# Nanobody designs against a DivIVA domain-containing protein

The target was a DivIVA domain-containing protein from Streptosporangiaceae, possibly a single domain of it. Its site spanned an N-terminal strand, a helix and two loop regions. The structures and outcomes described here are predictions from a structural model, plausible but never verified by measurement.

Target sequence: MRDRHLVDDVNEPASRYAFDVVMRGYDRHLVHDLLQRVEKTLTGTANELERITPDAIRMAKLKVAFRGYHRSQVDAALLDCVRRLEKA

Starting nanobody sequence: QVQLVESGGGLVQPGGSLRLSCAASGSIESAPTVGWYRQAPGEQRESVASMWWNGATQYADSVKGRFTISRDNAKNTVALQMNSLKPEDTAVYYCHAKSYEDDEEVDYWGQGTQVTVSS

Predicted complex (target, then binder):
């Protein structure tokens, strides 16, 4: 059984952060997963397996892909995510 | 596309152990997360355990210290070792994988395997 939902819904990373796709950038799927976890945590909709902490972001170890998101843009967004989680 | 098939469920006495296995028909090595959920009769499906792409694990408070999730990428399987089972663990257990296809998040679910803990 398979469920699909667009990354662009209310928890969608592109509504707050935008990234260029470049050669040798961060894996887009891992970036989306991290950002989705942040938004679910901040809105109180994350389950026990989705909740994320600032330290988990710092230790995420994003993989580099042939075509991925611009690394410095993602790094800046993740720093903003850490700040947002720490204020919560 | 990925298909997930659970096995290893059954009837066990309280305090016993079971090991669930989930075979995947496509590679789950790059999936952001894999995990296990369960649903008891009359209840909503609840999270049990997950493993991230980097090997980090998370567990529901109700199973911490008793359940262990593991992944075998060579066999393309995910396992859940369940020890010290309680009647409250009785449920259908579902294997789960989160993946992405054409920039869409996709959740894959197995059909479930019944675990019954009863004296």
């Amino acid at each position: 059984m398979r469920d699909r939902h667009l990354v662009d819904d209310v928890n969608e990373p592109a509504s707050r952060y935008a990234f260029d796709v470049v050669m040798r950038g961060y894996d887009r799927h891992l970036v989306h997963d991290l950002l989705q976890r942040v938004e679910k945590t901040l809105t109180g909709t994350a389950n026990e397996l989705e909740r994320i902490t600032p330290d988990a972001i710092r230790m995420a170890k994003l993989k580099v892909a042939f075509r991925g998101y611009h690394r410095s843009q993602v790094d800046a967004a993740l720093l903003d995510c850490v700040r947002r989680l720490e204020k919560a | 596309q990925v298909q997930l098939v659970e096995s290893g469920g059954g009837l066990v006495q309280p305090g016993g152990s079971l090991r669930l296995s989930c075979a995947a028909s496509g590679s789950i090595e790059s999936a952001p997360t894999v995990g296990w959920y369960r649903q008891a009769p009359g209840e909503q499906r609840e999270s049990v355990a997950s493993m991230w792409w980097n090997g980090a694990t998370q567990y529901a408070d109700s199973v911490k210290g008793r359940f262990t999730i593991s992944r075998d990428n060579a066999k393309n399987t995910v396992a859940l070792q369940m020890n010290s089972l309680k009647p409250e663990d009785t449920a259908v257990y579902y294997c789960h994988a989160k993946s992405y296809e054409d920039d869409e998040e996709v959740d894959y679910w197995g059909q479930g395997t019944q675990v019954t803990v009863s004296s």

Numbering runs sequentially along each chain, without an antibody scheme. Each design changed the template, meaning the best nanobody so far, and was compared with it.

## CDR2 and CDR3 beside the target helix

The first design changed Trp53 to Tyr in CDR2. The tryptophan had rested against target Leu30, Asp33, Leu34 and Ala60 and hydrogen-bonded to the Ala60 backbone. The predicted outcome for engagement of the target was no change, so the template stayed. Tyrosine kept that bond and the Leu30 contact and reached target Leu62, suggesting that a smaller polar aromatic could do similar work.

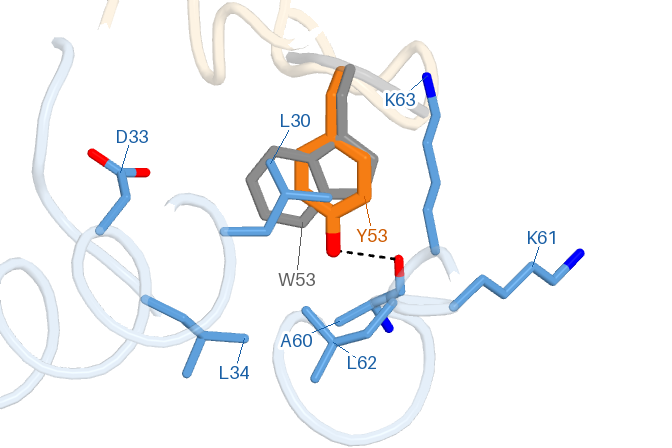
Trp53 to Tyr near target Leu30, Asp33, Ala60 and Leu62, with the old side chain gray, the new one orange and target residues blue. In every panel, a dashed line is a polar contact in that particular model; the text follows the consensus of the predictions, so the two can differ.

The next design changed Tyr100 to Asn in CDR3, replacing a ring that lay against target Val7, His29 and His32. Against the template, the prediction came back far worse. The model could not place the binder reliably. Asparagine was probably too small and polar to replace a ring spanning the target's N-terminal segment and helix.

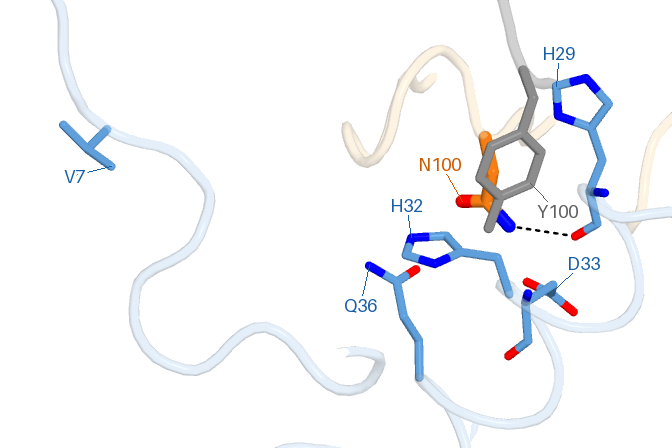
Tyr100 to Asn near target Val7, His29 and His32.

Trp53 to Tyr was then combined with Gln58 to Asn and Glu104 to Val. Trp53 had its original contacts around target Leu30 and Ala60. Gln58 had touched target Leu49 and hydrogen-bonded to Arg37 and the Arg51 backbone, while Glu104 had paired with target Arg4 and touched Leu6. This binder was likely tighter than the template and replaced it.

Tyr53 sat as it had when tried alone, Asn58 bonded to the target's Leu49 backbone, and Val104 kept the Leu6 contact without the salt bridge. Since Tyr53 alone had been neutral, the gain probably involved one or both of the other changes.

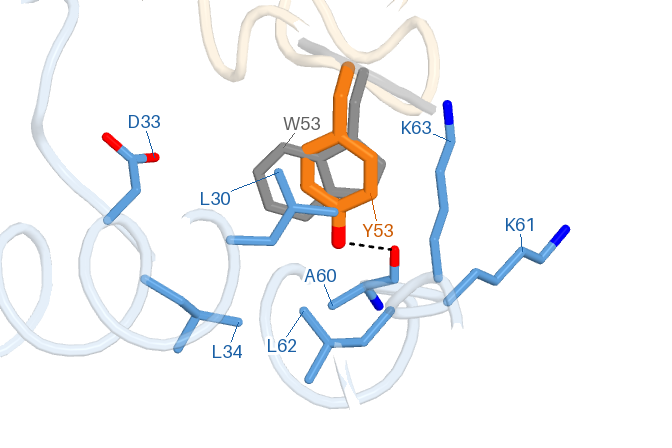
Trp53 to Tyr near target Leu30, Ala60 and Leu62.

Another design changed Tyr53 to Leu, Lys98 to Asn and Tyr100 to Arg. Tyr53 had contacted target Leu30, Leu62 and the Ala60 backbone, Lys98 had paired with target Asp33 and bonded to Gln36, and Tyr100 had leaned on target His29. So changed, the binder was expected to bind far less strongly. No dependable placement emerged. Losing both rings and the lysine's charge could explain this, though no single change could be blamed.

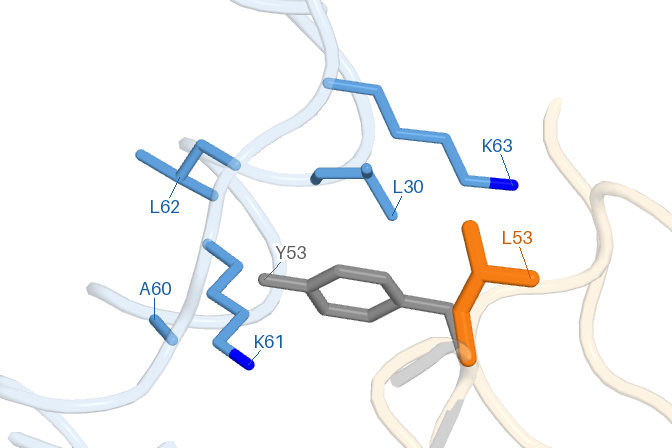
Tyr53 to Leu, laid onto the template's pose, near target Leu30, Ala60 and Leu62.

## CDR1 and the CDR3 loop

Pro32 to Val in CDR1 came with Ser99 to Leu in CDR3. The proline had lain against target Leu30 and Asp33, and the serine had no steady contact. Predicted binding improved, and both changes entered the template. Val32 touched the same residues as proline, and Leu99 stayed clear of the target. The contacts did not explain the gain, which may have come from loop shape or internal packing.

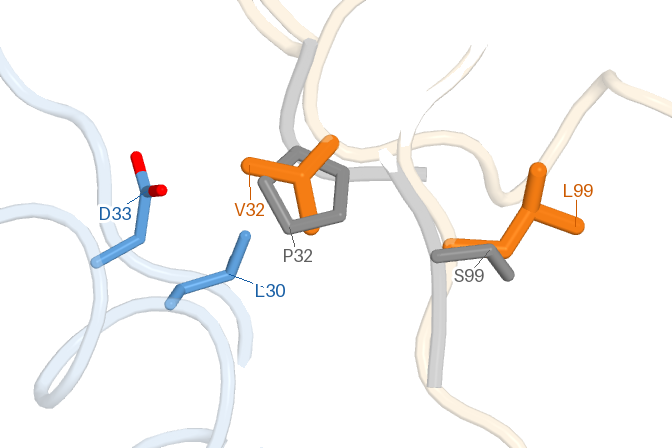
Pro32 to Val and Ser99 to Leu, with target Leu30 and Asp33.

Ala31 to Ile changed a CDR1 residue with no lasting target contact. With it, the modelled binder gripped the target worse and was set aside. Isoleucine made no contact either. Elsewhere, binder Val104 gained contact with target Leu6 and Tyr100 lost target His32, so any effect was probably indirect.

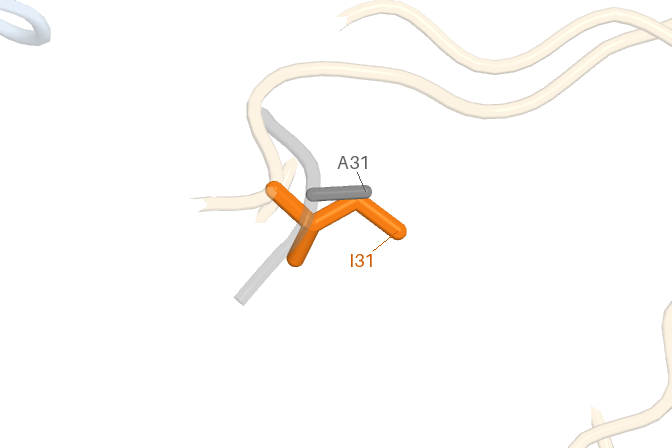
Ala31 to Ile, with no target residue close enough to draw.

A CDR3 design changed Tyr100 to Ile, Val104 to Ile and Glu105 to Lys. Tyr100 had touched target Val7, His29 and His32, Val104 had touched target Arg4, and Glu105 had lain along target His5, backbone bonded to backbone. The computed outcome was a large loss of engagement, with no trustworthy bound arrangement. Removing Tyr100 was again a suspect, but a new positive charge near the arginine-rich target strand could also have contributed.

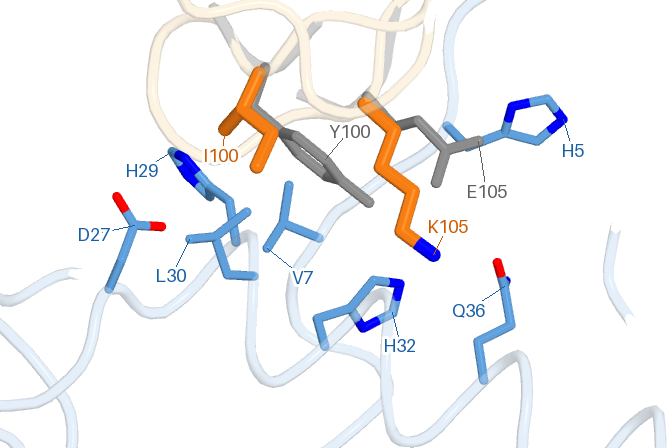
Glu105 to Lys and Tyr100 to Ile, laid onto the template's pose, near target His5, Val7, His29 and His32.

## Along CDR1

Glu29 to Asp shortened an acidic side chain that had no steady target partner. The prediction was equivalent to the template, which was retained. Aspartate only grazed target Lys63, and although binder Asp107 and Trp109 gained hydrogen bonds to target His5 and Asp3, no benefit showed. Either acid seemed acceptable at this edge.

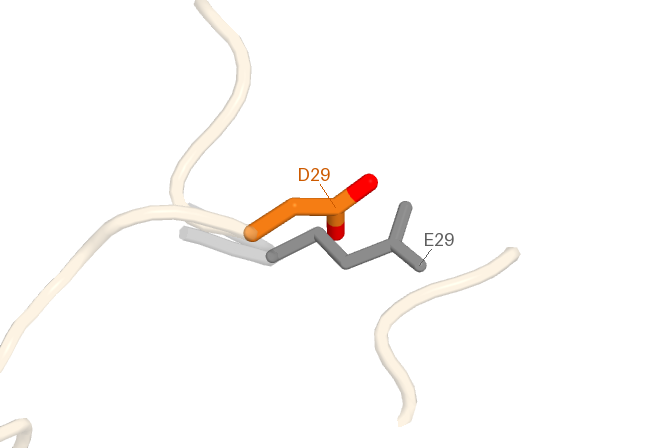
Glu29 to Asp, with no target residue close enough to draw.

Thr33 to Val swapped a hydroxyl for a methyl group at a position with no stable target contact in this template. The binder was likely tighter and became the new template. Valine did not touch the target, but binder Ser50 and Trp52 gained hydrogen bonds to the target's Leu49 backbone, and Trp52 settled against target Glu50. A nonpolar residue here may have helped seat the neighbouring CDR2.

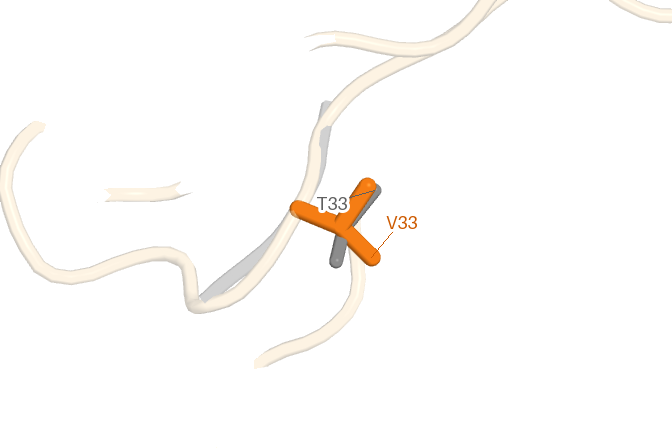
Thr33 to Val, with no target residue close enough to draw.

Ser30 to Asp added a charge at another position without a regular target partner. This binder was expected to bind about as strongly as the template and was not adopted. Aspartate found no partner either, as would fit a residue outside the interface.

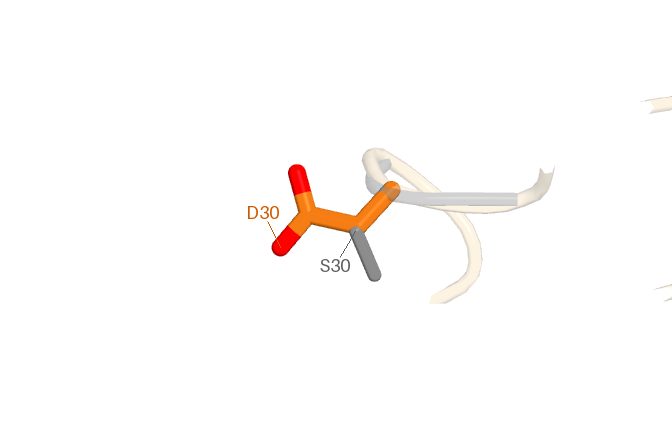
Ser30 to Asp, with no target residue close enough to draw.

Ser30 to Asp was next paired with Ala31 to Ile, neither old residue having held a target contact. Predicted binding held steady, and the template stood. Neither new residue engaged the target, and binder Asn58 lost its bond to the target's Leu49 backbone. The earlier cost of Ile31 did not recur, perhaps because of Asp30 or the Val33 now in the template.

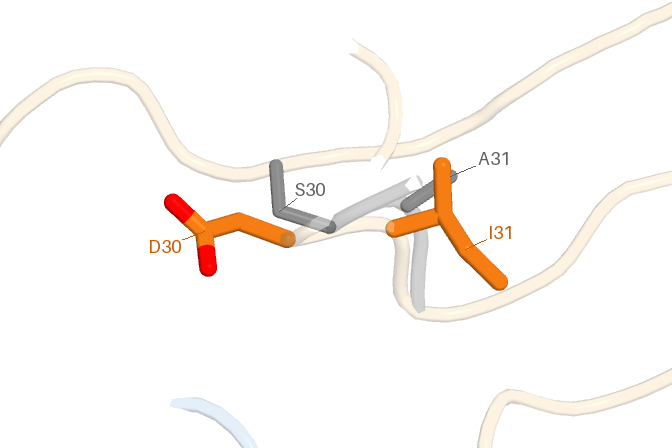
Ser30 to Asp and Ala31 to Ile, with no target residue close enough to draw.

## Contacts across the three CDRs

Asp103 to Pro altered a CDR3 residue that had made a salt bridge with target Arg28, a hydrogen bond to His29 and a backbone bond with Val7. With proline, the modelled grip was far worse, and the binder's position became uncertain. Proline has neither a charge nor a backbone NH, and it restricts the chain, so it probably disrupted both side-chain and backbone pairing.

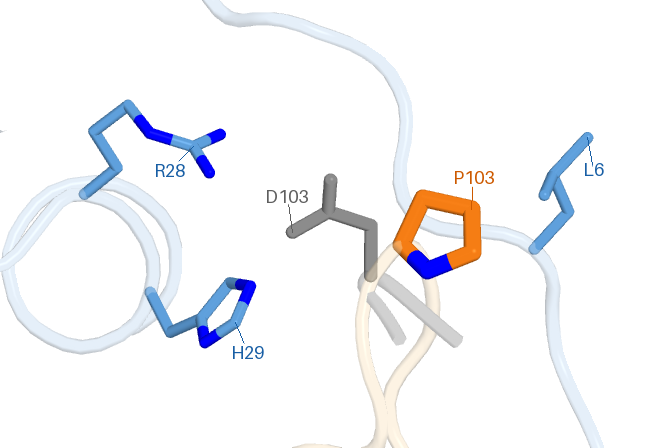
Asp103 to Pro, laid onto the template's pose, near target Leu6, Arg28 and His29.

Tyr53 to Phe came with Asn58 to Gln. Tyr53 had touched target Leu30 and bonded to the Ala60 backbone, while Asn58 had bonded to the backbone of target Leu49 and Arg51. The predicted outcome for engagement was a loss.

Phenylalanine, lacking the hydroxyl, kept only the Leu30 contact. Glutamine bonded to target Arg37 and the Glu48 and Arg51 backbone, but binder Ser50 and Trp52 lost their bonds to the target's Leu49 backbone. Either the missing hydroxyl or the longer amide could have been responsible.

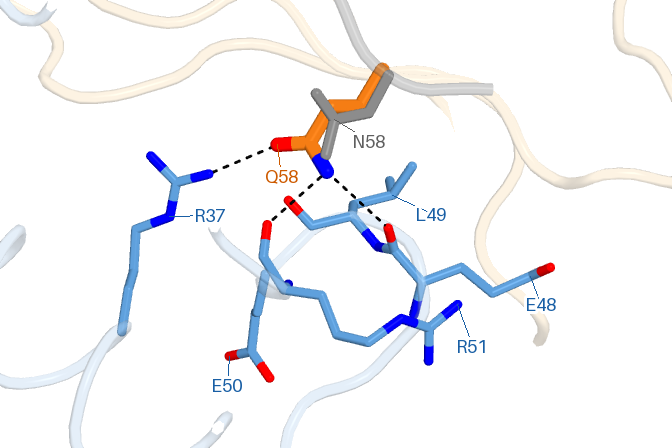
Asn58 to Gln near target Arg37, Glu48, Leu49 and Arg51.

Val32 to Ala trimmed the CDR1 side chain lying against target Leu30 and Asp33. Relative to the template, the prediction was worse. Alanine only brushed those residues, and new contacts from binder Tyr53 and Tyr100 did not compensate. Valine, like the original proline, probably supplied bulk that this patch of helix needed.

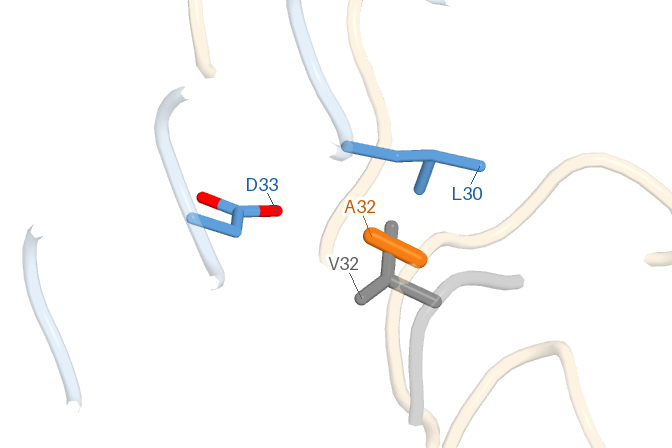
Val32 to Ala beside target Leu30 and Asp33.

Tyr59 to His was combined with Asp103 to Gln. Tyr59 had skimmed target Glu48 and Leu49, whereas Asp103 had held target Val7, Arg28 and His29. This binder was likely looser than the template. His59 just reached target Leu49, and Gln103 kept only faint contact with target Val7 and His29. Losing the aspartate's salt bridge and hydrogen bonds seemed the likelier cause, although the changes were not separated.

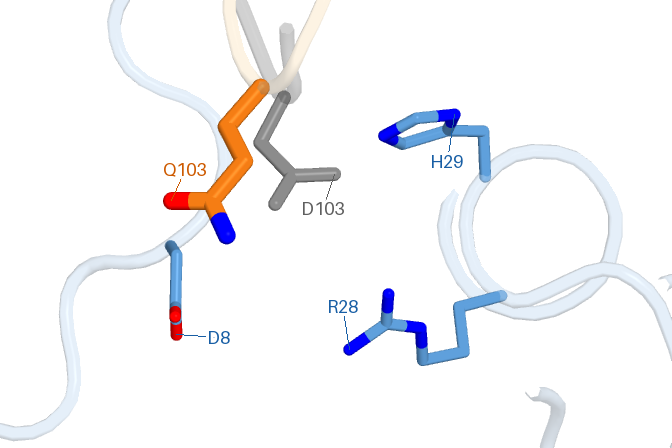
Asp103 to Gln near target Asp8, Arg28 and His29.

## CDR2 and the loop around target Leu49

Ser50 to Asp replaced a small residue that touched target Leu49 and bonded to its backbone. The changed binder was expected to bind far less strongly. Aspartate still touched the leucine but lost the bond, while binder Tyr37 and Trp52 lost their hold on the same loop. A carboxylate cannot normally donate a hydrogen bond as serine does, and it was probably costly to bury beside a leucine in an acidic loop.

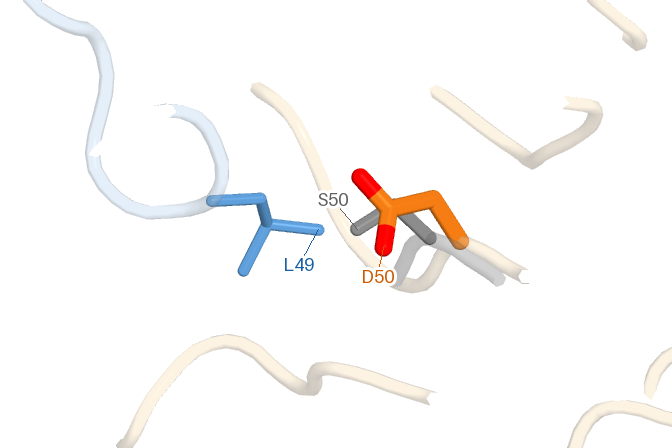
Ser50 to Asp beside target Leu49.

Trp52 to Ser came with Asn58 to Gln. Trp52 had lain against target Arg37 and Glu50 and bonded to the Leu49 backbone, and Asn58 had bonded to the backbone of target Leu49 and Arg51. Predicted binding deteriorated sharply. Serine scarcely reached target Arg37, glutamine merely touched target Leu49, and binder Ser50 and Asn54 lost bonds to the target backbone. Removing the large ring probably left a gap, though Gln58 may have shared the blame.

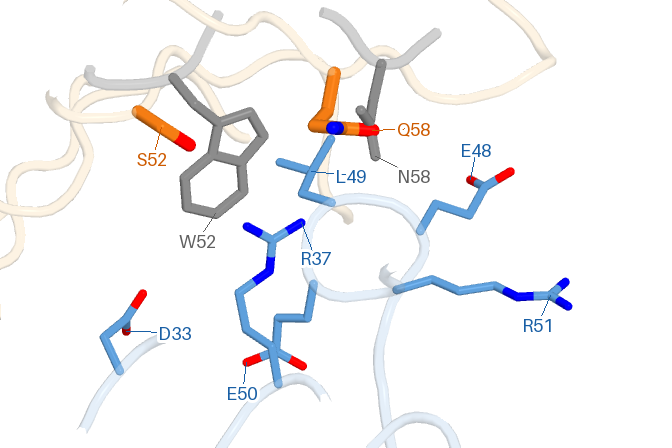
Asn58 to Gln and Trp52 to Ser near target Arg37, Leu49, Glu50 and Arg51.

A further design changed Asn54 to Asp, Asn58 to Arg and Val104 to Glu. Asn54 had bonded to the backbone of target Met59 and Ala60, Asn58 to that of target Leu49 and Arg51, and Val104 had lightly touched target Arg4 through Val7. The computed grip was far worse, and the model settled on no reliable complex. Glu104 had been accommodated in the starting binder, which pointed toward the CDR2 changes. Aspartate would lose the amide's hydrogen-bond donor, and arginine would bring bulk and positive charge near target Arg37 and Arg51.

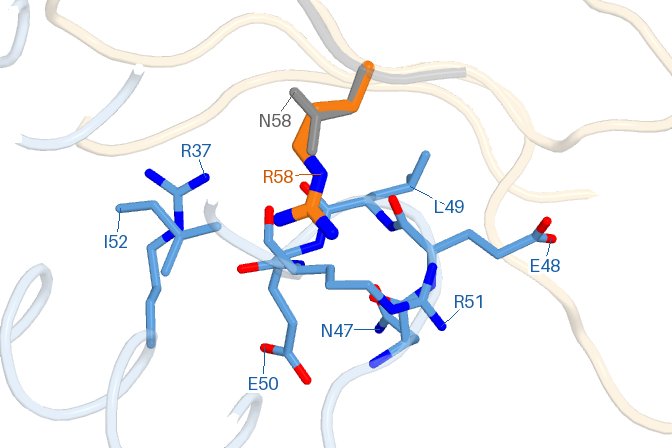
Asn58 to Arg, laid onto the template's pose, near target Arg37, Leu49 and Arg51.

## The whole interface

The best design was the template established by Thr33 to Val. It also carried Pro32 to Val, Trp53 to Tyr, Gln58 to Asn, Ser99 to Leu and Glu104 to Val. It was predicted to bind far better than the starting nanobody, with a confidently modelled interface.

Final nanobody sequence: QVQLVESGGGLVQPGGSLRLSCAASGSIESAVVVGWYRQAPGEQRESVASMWYNGATNYADSVKGRFTISRDNAKNTVALQMNSLKPEDTAVYYCHAKLYEDDVEVDYWGQGTQVTVSS

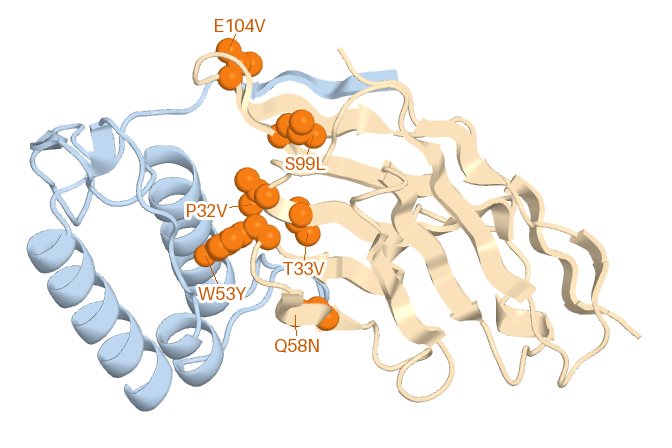
The final complex, with the target pale blue, the binder pale orange and side chains that differ from the start shown as orange spheres.

At the target's N-terminal segment, the predictions favored an extended partner, with binder Asp103, Glu105, Asp107 and Trp109 pairing backbone to backbone with target Val7, His5, Asp3 and Met1. At the helix, they favored an aromatic ring at binder position 100, an acid at 103 facing target Arg28, and valine-sized bulk at 32. Binder Lys98 paired with target Asp33, though it was never changed alone.

Around target Leu49, they favored a small hydroxyl at binder position 50, a large ring at 52 and a short amide at 58, supported indirectly by valine at 33. Near target Ala60, they favored a hydrogen-bonding aromatic at binder position 53 and probably a neutral amide at 54. Binder positions 29 and 30 tolerated aspartate.

The predictions argued against proline at binder position 103, a negative charge at 50 and alanine at 32. Every design that gave up the ring at 52 or 100 was also predicted to bind far more weakly.